The surface that the binder covered on the molybdopterin synthase catalytic subunit from Pyrococcus abyssi was made of strands, their adjoining loops, one side of a helix and the tail of the chain. Two tryptophans, a tyrosine and a methionine gave it nonpolar character, while glutamates, lysines and arginines supplied charge. All structures and binding effects described here were predicted by computation, and none was measured.

Target sequence: MGKSKVSLVKKPEDFNIEEAIALVSSSSTGGIVIFLGKVRDENLGRKVEKLIYEAYDEMAIKEMERIRNEALDRFPIVDALIWHRIGELEVGENTILVVVSAKHRREAFEACAWIVDEVKKRVPVWKREVTDEGEFWIEGDRHVPVKR

The starting design, a helical minibinder of 74 residues: MEEIIRRMEEASKVWSKLGADSDMQEFFQQKFQAFLESYEEAETEEEKEALRKLLERVVDFFETVVEEEIEAQQ

Predicted structure:
Amino acid sequence: MGKSKVSLVKKPEDFNIEEAIALVSSSSTGGIVIFLGKVRDENLGRKVEKLIYEAYDEMAIKEMERIRNEALDRFPIVDALIWHRIGELEVGENTILVVVSAKHRREAFEACAWIVDEVKKRVPVWKREVTDEGEFWIEGDRHVPVKR
Amino acid sequence: MEEIIRRMEEASKVWSKLGADSDMQEFFQQKFQAFLESYEEAETEEEKEALRKLLERVVDFFETVVEEEIEAQQ
């Protein structure tokens, strides 16, 4: 198994939410907050077939680990976990999982929101979308053709 | 765009002189090239701006890696 609290997950079956919850749970855990991202078919007039996440694995993991450590220092929480999918994803698959355990729910909510924002800002992951009309780079809510 | 290209070239040069992992340099160079090719084909200012942001992000990350490697070698 060897599941880590920070991971780039390559296969959808390895993205096991119950296992992630167990990894951050302890006898001092009074609340758990989870953010789960998913692949949507939200393209304007285009049928999304898949999303592709690319990263240099070592750097992405280092950044997620830094974010996790900062969260543990910054918030009075018990533990935190950050998993990000990498590679090819189908519509409906999970993209990111952030799990925060804390004694009380408020700090878990605050830390979880902060972690999600930092991951989106700092982790070097690039996203492209494969559609029935071609491939597109994704930058925020902008979609730019890979090729003309 | 000239400044973004200059930054990428300089970061690549410094990384090479440090004798560090060529796989990392290759990844960032390939990503940069892919976005640059899309930029050269972009038809609207909105598309160009999005690609400039993607290109700039590649350079920002690579420069950070270069700076950390310099620090690690001291």

The binder met this surface mainly with its second and third helices. Each variant was made from the best design so far, called the reference, and compared with it. The starting design was the first reference.

Leucine in place of the binder's Phe35 gave a variant predicted to be a poorer binder than the reference. From the second helix, the phenylalanine ring had rested against both target tryptophans, Trp126 and Trp137, whereas leucine reached only Trp137. That tryptophan also gained a contact with binder Leu51 and lost one with Ala34. In this setting, the smaller side chain probably left the two indole rings less well covered. Phe35 stayed.

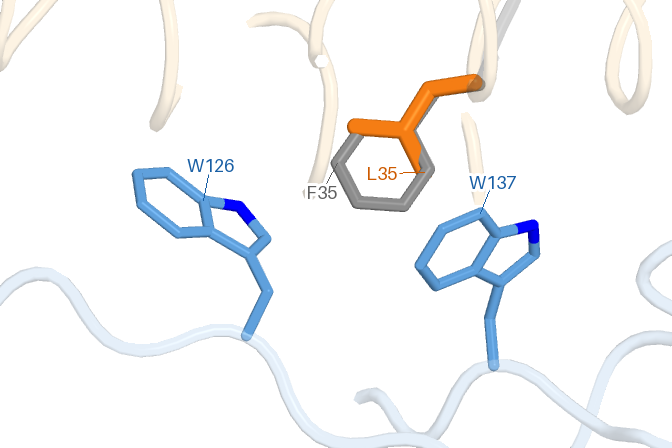
Leucine (orange) in place of Phe35 (gray), with target Trp126 and Trp137 in blue. Throughout, dashed lines are the polar contacts of just the one model drawn; only those that persist from model to model count as bonds in the text.

Carrying isoleucine in place of Phe27 and tyrosine in place of Glu68, the binder was predicted to bind far worse than the reference. Phe27, on the second helix, had lain against target Ala55, Tyr56 and Trp126. Glu68, on the third, had formed a salt bridge with target Arg66, although it also sat near the negative Glu63. The variant could not be placed reliably on the target, so its new contacts were unknown. Losing the aromatic ring, the charge pair or both may have been responsible, and neither replacement was kept.

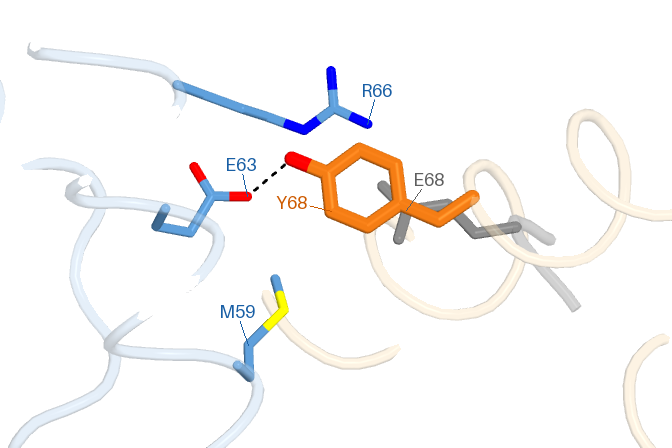
Tyrosine in place of Glu68, with target Met59, Glu63 and Arg66.

With tyrosines in place of both Glu41 and Val58, the modelled interface was far poorer than that of the reference. Glu41, late in the binder's second helix, had hydrogen-bonded to the backbone of target Arg148, and Val58, in the third, had touched target Trp126. No dependable arrangement of the complex emerged. A large ring may not have fitted where the compact valine sat, but that could not be separated from the change at position 41. Both replacements were dropped.

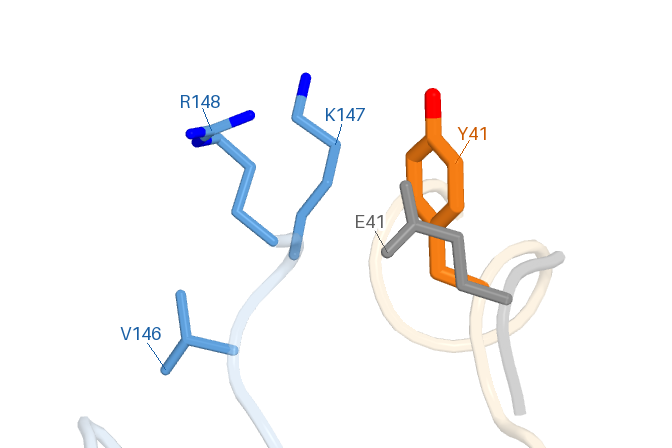
Tyrosine in place of Glu41, with target Val146, Lys147 and Arg148.

With valine in place of Ser38, the computed complex appeared far less stable than the reference. This second-helix serine had made hydrogen bonds to target Trp137 and to the backbone of target Val146. Valine has no hydroxyl and adds branched bulk, and this change alone left the binder without a trustworthy position on the target. The likely lesson was that the site needed a small polar side chain. Ser38 was retained.

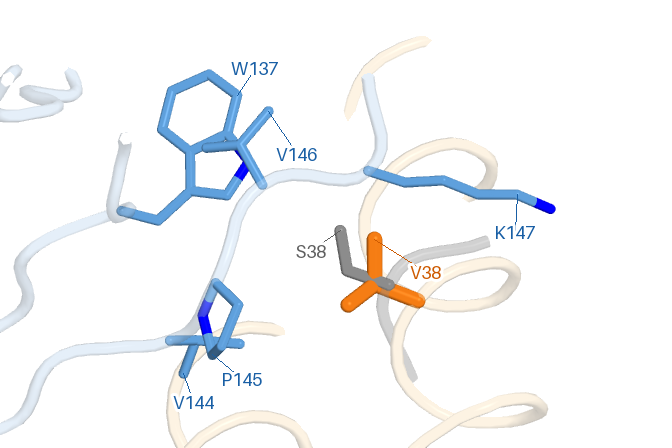
Valine in place of Ser38, with target Trp137 and the stretch from Val144 to Lys147.

Between the reference and a variant with alanine in place of Phe61, the better predicted binder was the variant. The third-helix phenylalanine had contacted target Met59, Arg122, Pro124 and Trp126, of which alanine kept Met59 and Trp126. Elsewhere, binder Arg57 gained a hydrogen bond to the backbone of target Val125, and binder Thr64 met Met59 as Phe28 left it. Removing the ring may have let the helix settle more favorably against the target, so a residue with many neighbors was not necessarily a good fit. This variant became the reference.

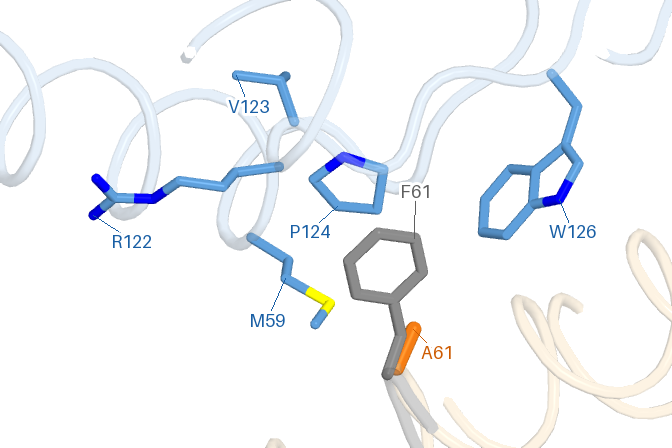
Alanine in place of Phe61, with target Met59, Arg122, Pro124 and Trp126.

Carrying valine in place of Ala50 and alanine in place of Lys53, both on the third helix, the binder was expected to bind much like the reference. Position 50 kept target Arg142 and exchanged Glu139 for Val144. Ala53 only grazed target Glu139, but it no longer put a positive charge near Arg142. Binder Glu49 gained a salt bridge to Arg142, while Glu43 lost its bridge to target Arg148. These effects may have been small or may have cancelled, and the reference stood.

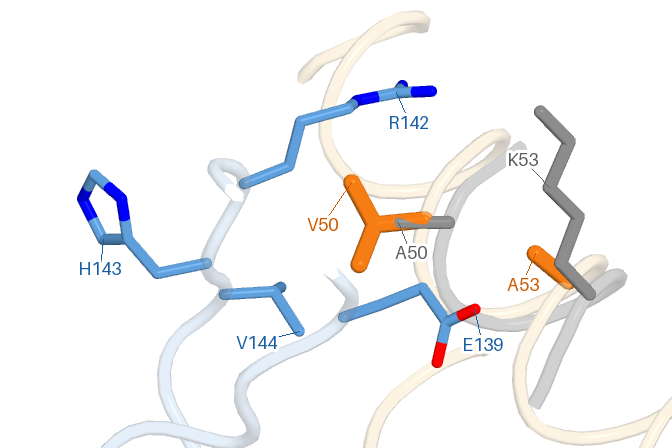
Valine in place of Ala50 and alanine in place of Lys53, with target Glu139, Arg142 and Val144.

Leucine in place of Met24, together with alanine in place of Val65, gave a better predicted interface than the reference had. On the second helix, Met24 had touched target Tyr56, and leucine reached Met59 as well. On the third, Ala65 still contacted target Met59, as valine had. Binder Phe28 now lay against Met59 and Trp126, and Arg57 against Trp126, while Ala61 lost both of those target residues and Thr64 lost Met59. The pair seemed to shift nonpolar packing toward the second helix, though neither replacement could be credited alone. Both were carried forward.

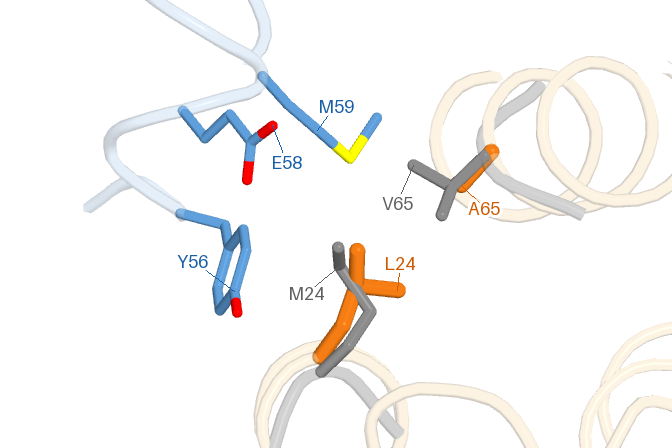
Leucine in place of Met24 and alanine in place of Val65, with target Tyr56, Glu58 and Met59.

With lysine in place of Arg57, the modelled complex appeared slightly more stable than the reference. From the third helix, arginine had hydrogen-bonded to the backbone of target Val123 and Val125, leaned on Trp126 and formed a salt bridge with Glu139. Lysine kept all but the salt bridge. Its amino group suits backbone carbonyl oxygens, and its hydrocarbon stem can lie along an indole ring. The slimmer tip may have fitted more easily, but the contacts did not themselves explain the small gain. Lys57 joined the reference.

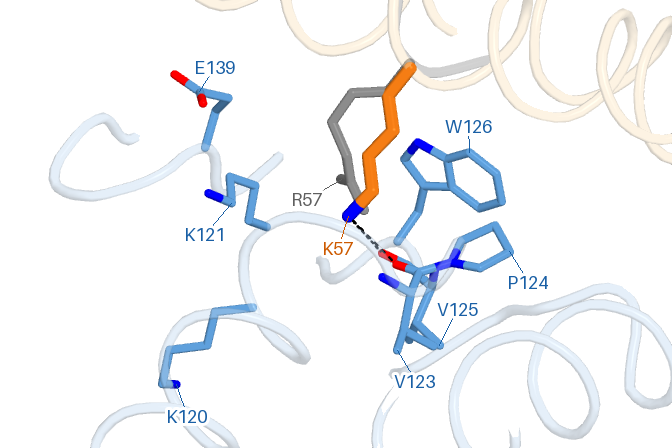
Lysine in place of Arg57, with target Val123, Val125, Trp126 and Glu139.

When valine in place of Ala50 was tried alone, neither variant nor reference was clearly the better predicted binder. Alanine had touched target Arg142, and valine added Val144. The extra nonpolar contact apparently counted for little at this spot, so Ala50 remained.

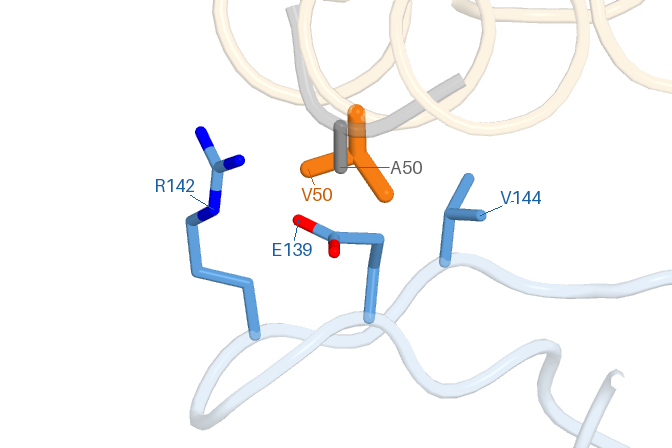
Valine in place of Ala50, with target Glu139, Arg142 and Val144.

Carrying glycine in place of Leu51, the binder was predicted to bind worse than the reference. The third-helix leucine had nestled against target Val144, which glycine scarcely reached. Binder Ser38 gained contacts with target Val144 and Pro145, and Lys31 with target Glu54, but Lys31 and Ala34 drew away from target Trp126 and Trp137, respectively. Glycine removes nonpolar bulk and tends to loosen a helix, and either effect could have contributed. Leu51 was kept.

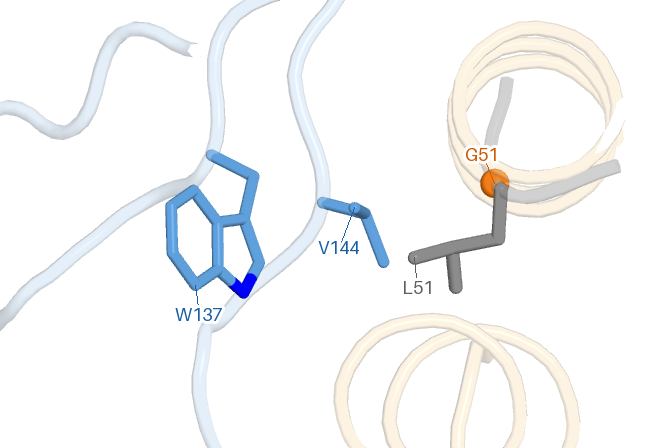
Glycine in place of Leu51, with target Trp137 and Val144.

For lysine in place of Glu43, the computed interface was about as good as that of the reference. This residue sat in the loop between the binder's second and third helices. Reversing its charge removed the salt bridge to target Arg148, although the two side chains stayed in contact, and binder Ala61 picked up target Pro124. The bridge seemed to contribute little, as is common for charge pairs that compete with water. The replacement was not adopted.

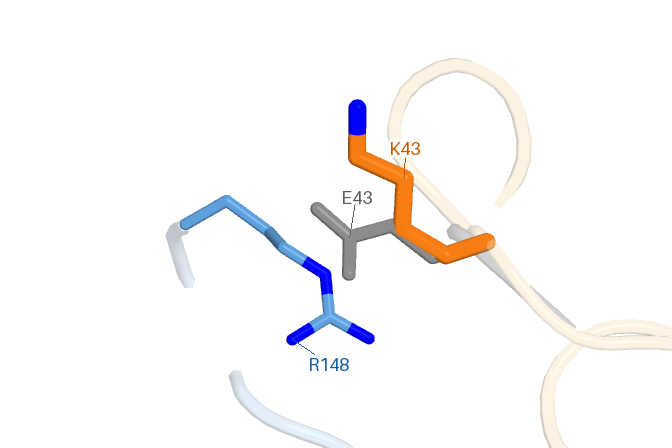
Lysine in place of Glu43, with target Arg148.

With leucine in place of Phe35, now made in the updated reference, the predicted complex appeared slightly more stable. As before, leucine kept target Trp137 and gave up Trp126, while binder Leu51 gained Trp137. This time, however, binder Ala34 held on to Trp137, Leu54 made a backbone hydrogen bond to Trp126, and Lys57 met target Pro124. Because binder Phe28 and Lys57 now also covered Trp126, the ring at position 35 may have become dispensable. The same replacement had thus gone opposite ways in two backgrounds, and here it was carried forward.

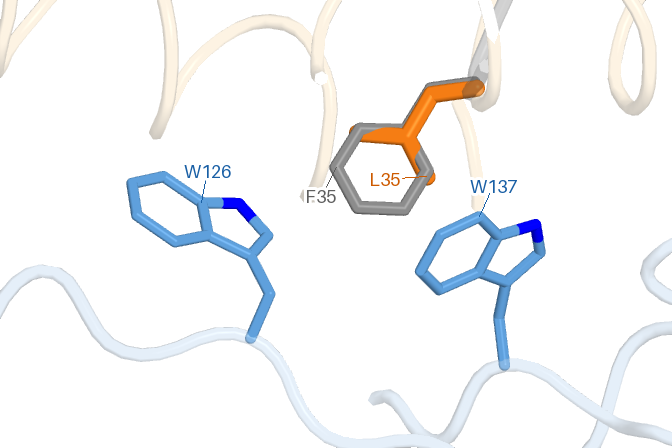
Leucine in place of Phe35, with target Trp126 and Trp137.

Valine in place of Ala50, tested with Leu35 present, left nothing to choose between variant and reference in predicted binding. Valine again added target Val144 to the contact with Arg142. Binder Glu41 and Lys53 gained salt bridges to target Lys147 and Glu139, respectively, while Glu43 and Glu47 lost theirs to target Arg148. The charge pairs seemed to trade off without net benefit, and alanine stayed.

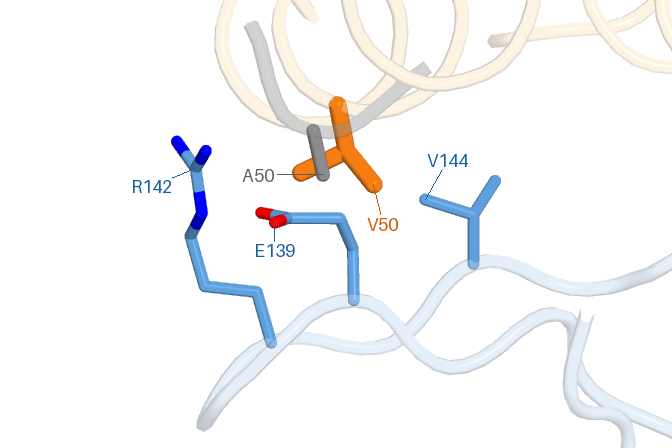
Valine in place of Ala50, shown with target Glu139, Arg142 and Val144.

Carrying glutamine in place of Glu46, early in the third helix, the binder was expected to bind about as well as the reference. Glutamate had rested against target Arg142, whereas the neutral glutamine only brushed it. Binder Glu49 formed a salt bridge with that arginine and may have compensated. The reference was unchanged.

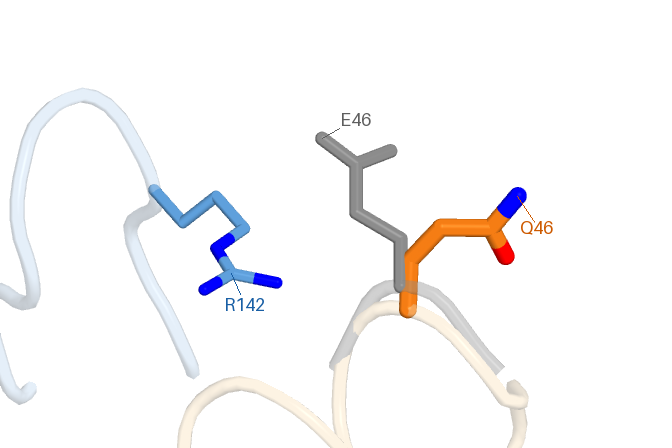
Glutamine in place of Glu46, with target Arg142.

The best design overall therefore carried Leu24, Leu35, Lys57, Ala61 and Ala65. It was predicted to bind far better than the starting design, and its interface was modelled with confidence.

Final sequence: MEEIIRRMEEASKVWSKLGADSDLQEFFQQKFQALLESYEEAETEEEKEALRKLLEKVVDAFETAVEEEIEAQQ

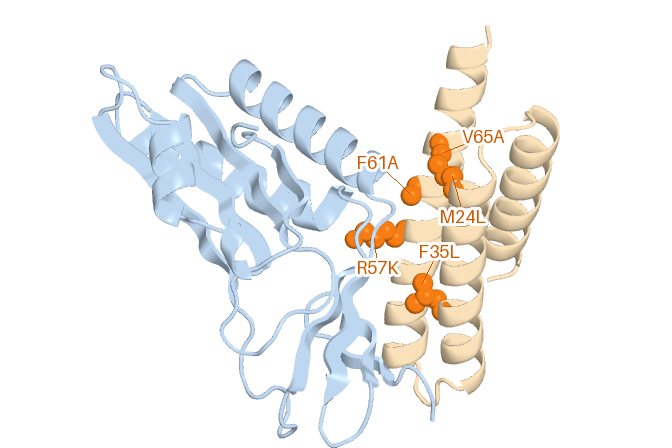
The whole final complex, with the target in pale blue, the binder in pale orange and the side chains that differ from the start as orange spheres.

Taken together, the predictions favored a binder that covered the target's Tyr56, Met59, Trp126 and Trp137 with well-fitted nonpolar side chains. Binder Leu24, Phe27 and Phe28 served the first three, with Val58 also on Trp126, while Leu35, Leu51 and Leu54 gathered around Trp137. Alanine was preferred to phenylalanine at position 61, and Ala65 was favored in combination with Leu24. Leucine had a slight edge at position 35 only after the other replacements were present. The favored polar anchors both reached the target's backbone: a small hydroxyl at binder position 38, and lysine, narrowly over arginine, at 57.

Predicted binding was largely indifferent to the replacements tried at binder positions 43, 46, 50 and 53, which faced the target's charged final stretch. The changes to avoid were valine at 38, glycine at 51, isoleucine at 27 paired with tyrosine at 68, and tyrosines together at 41 and 58.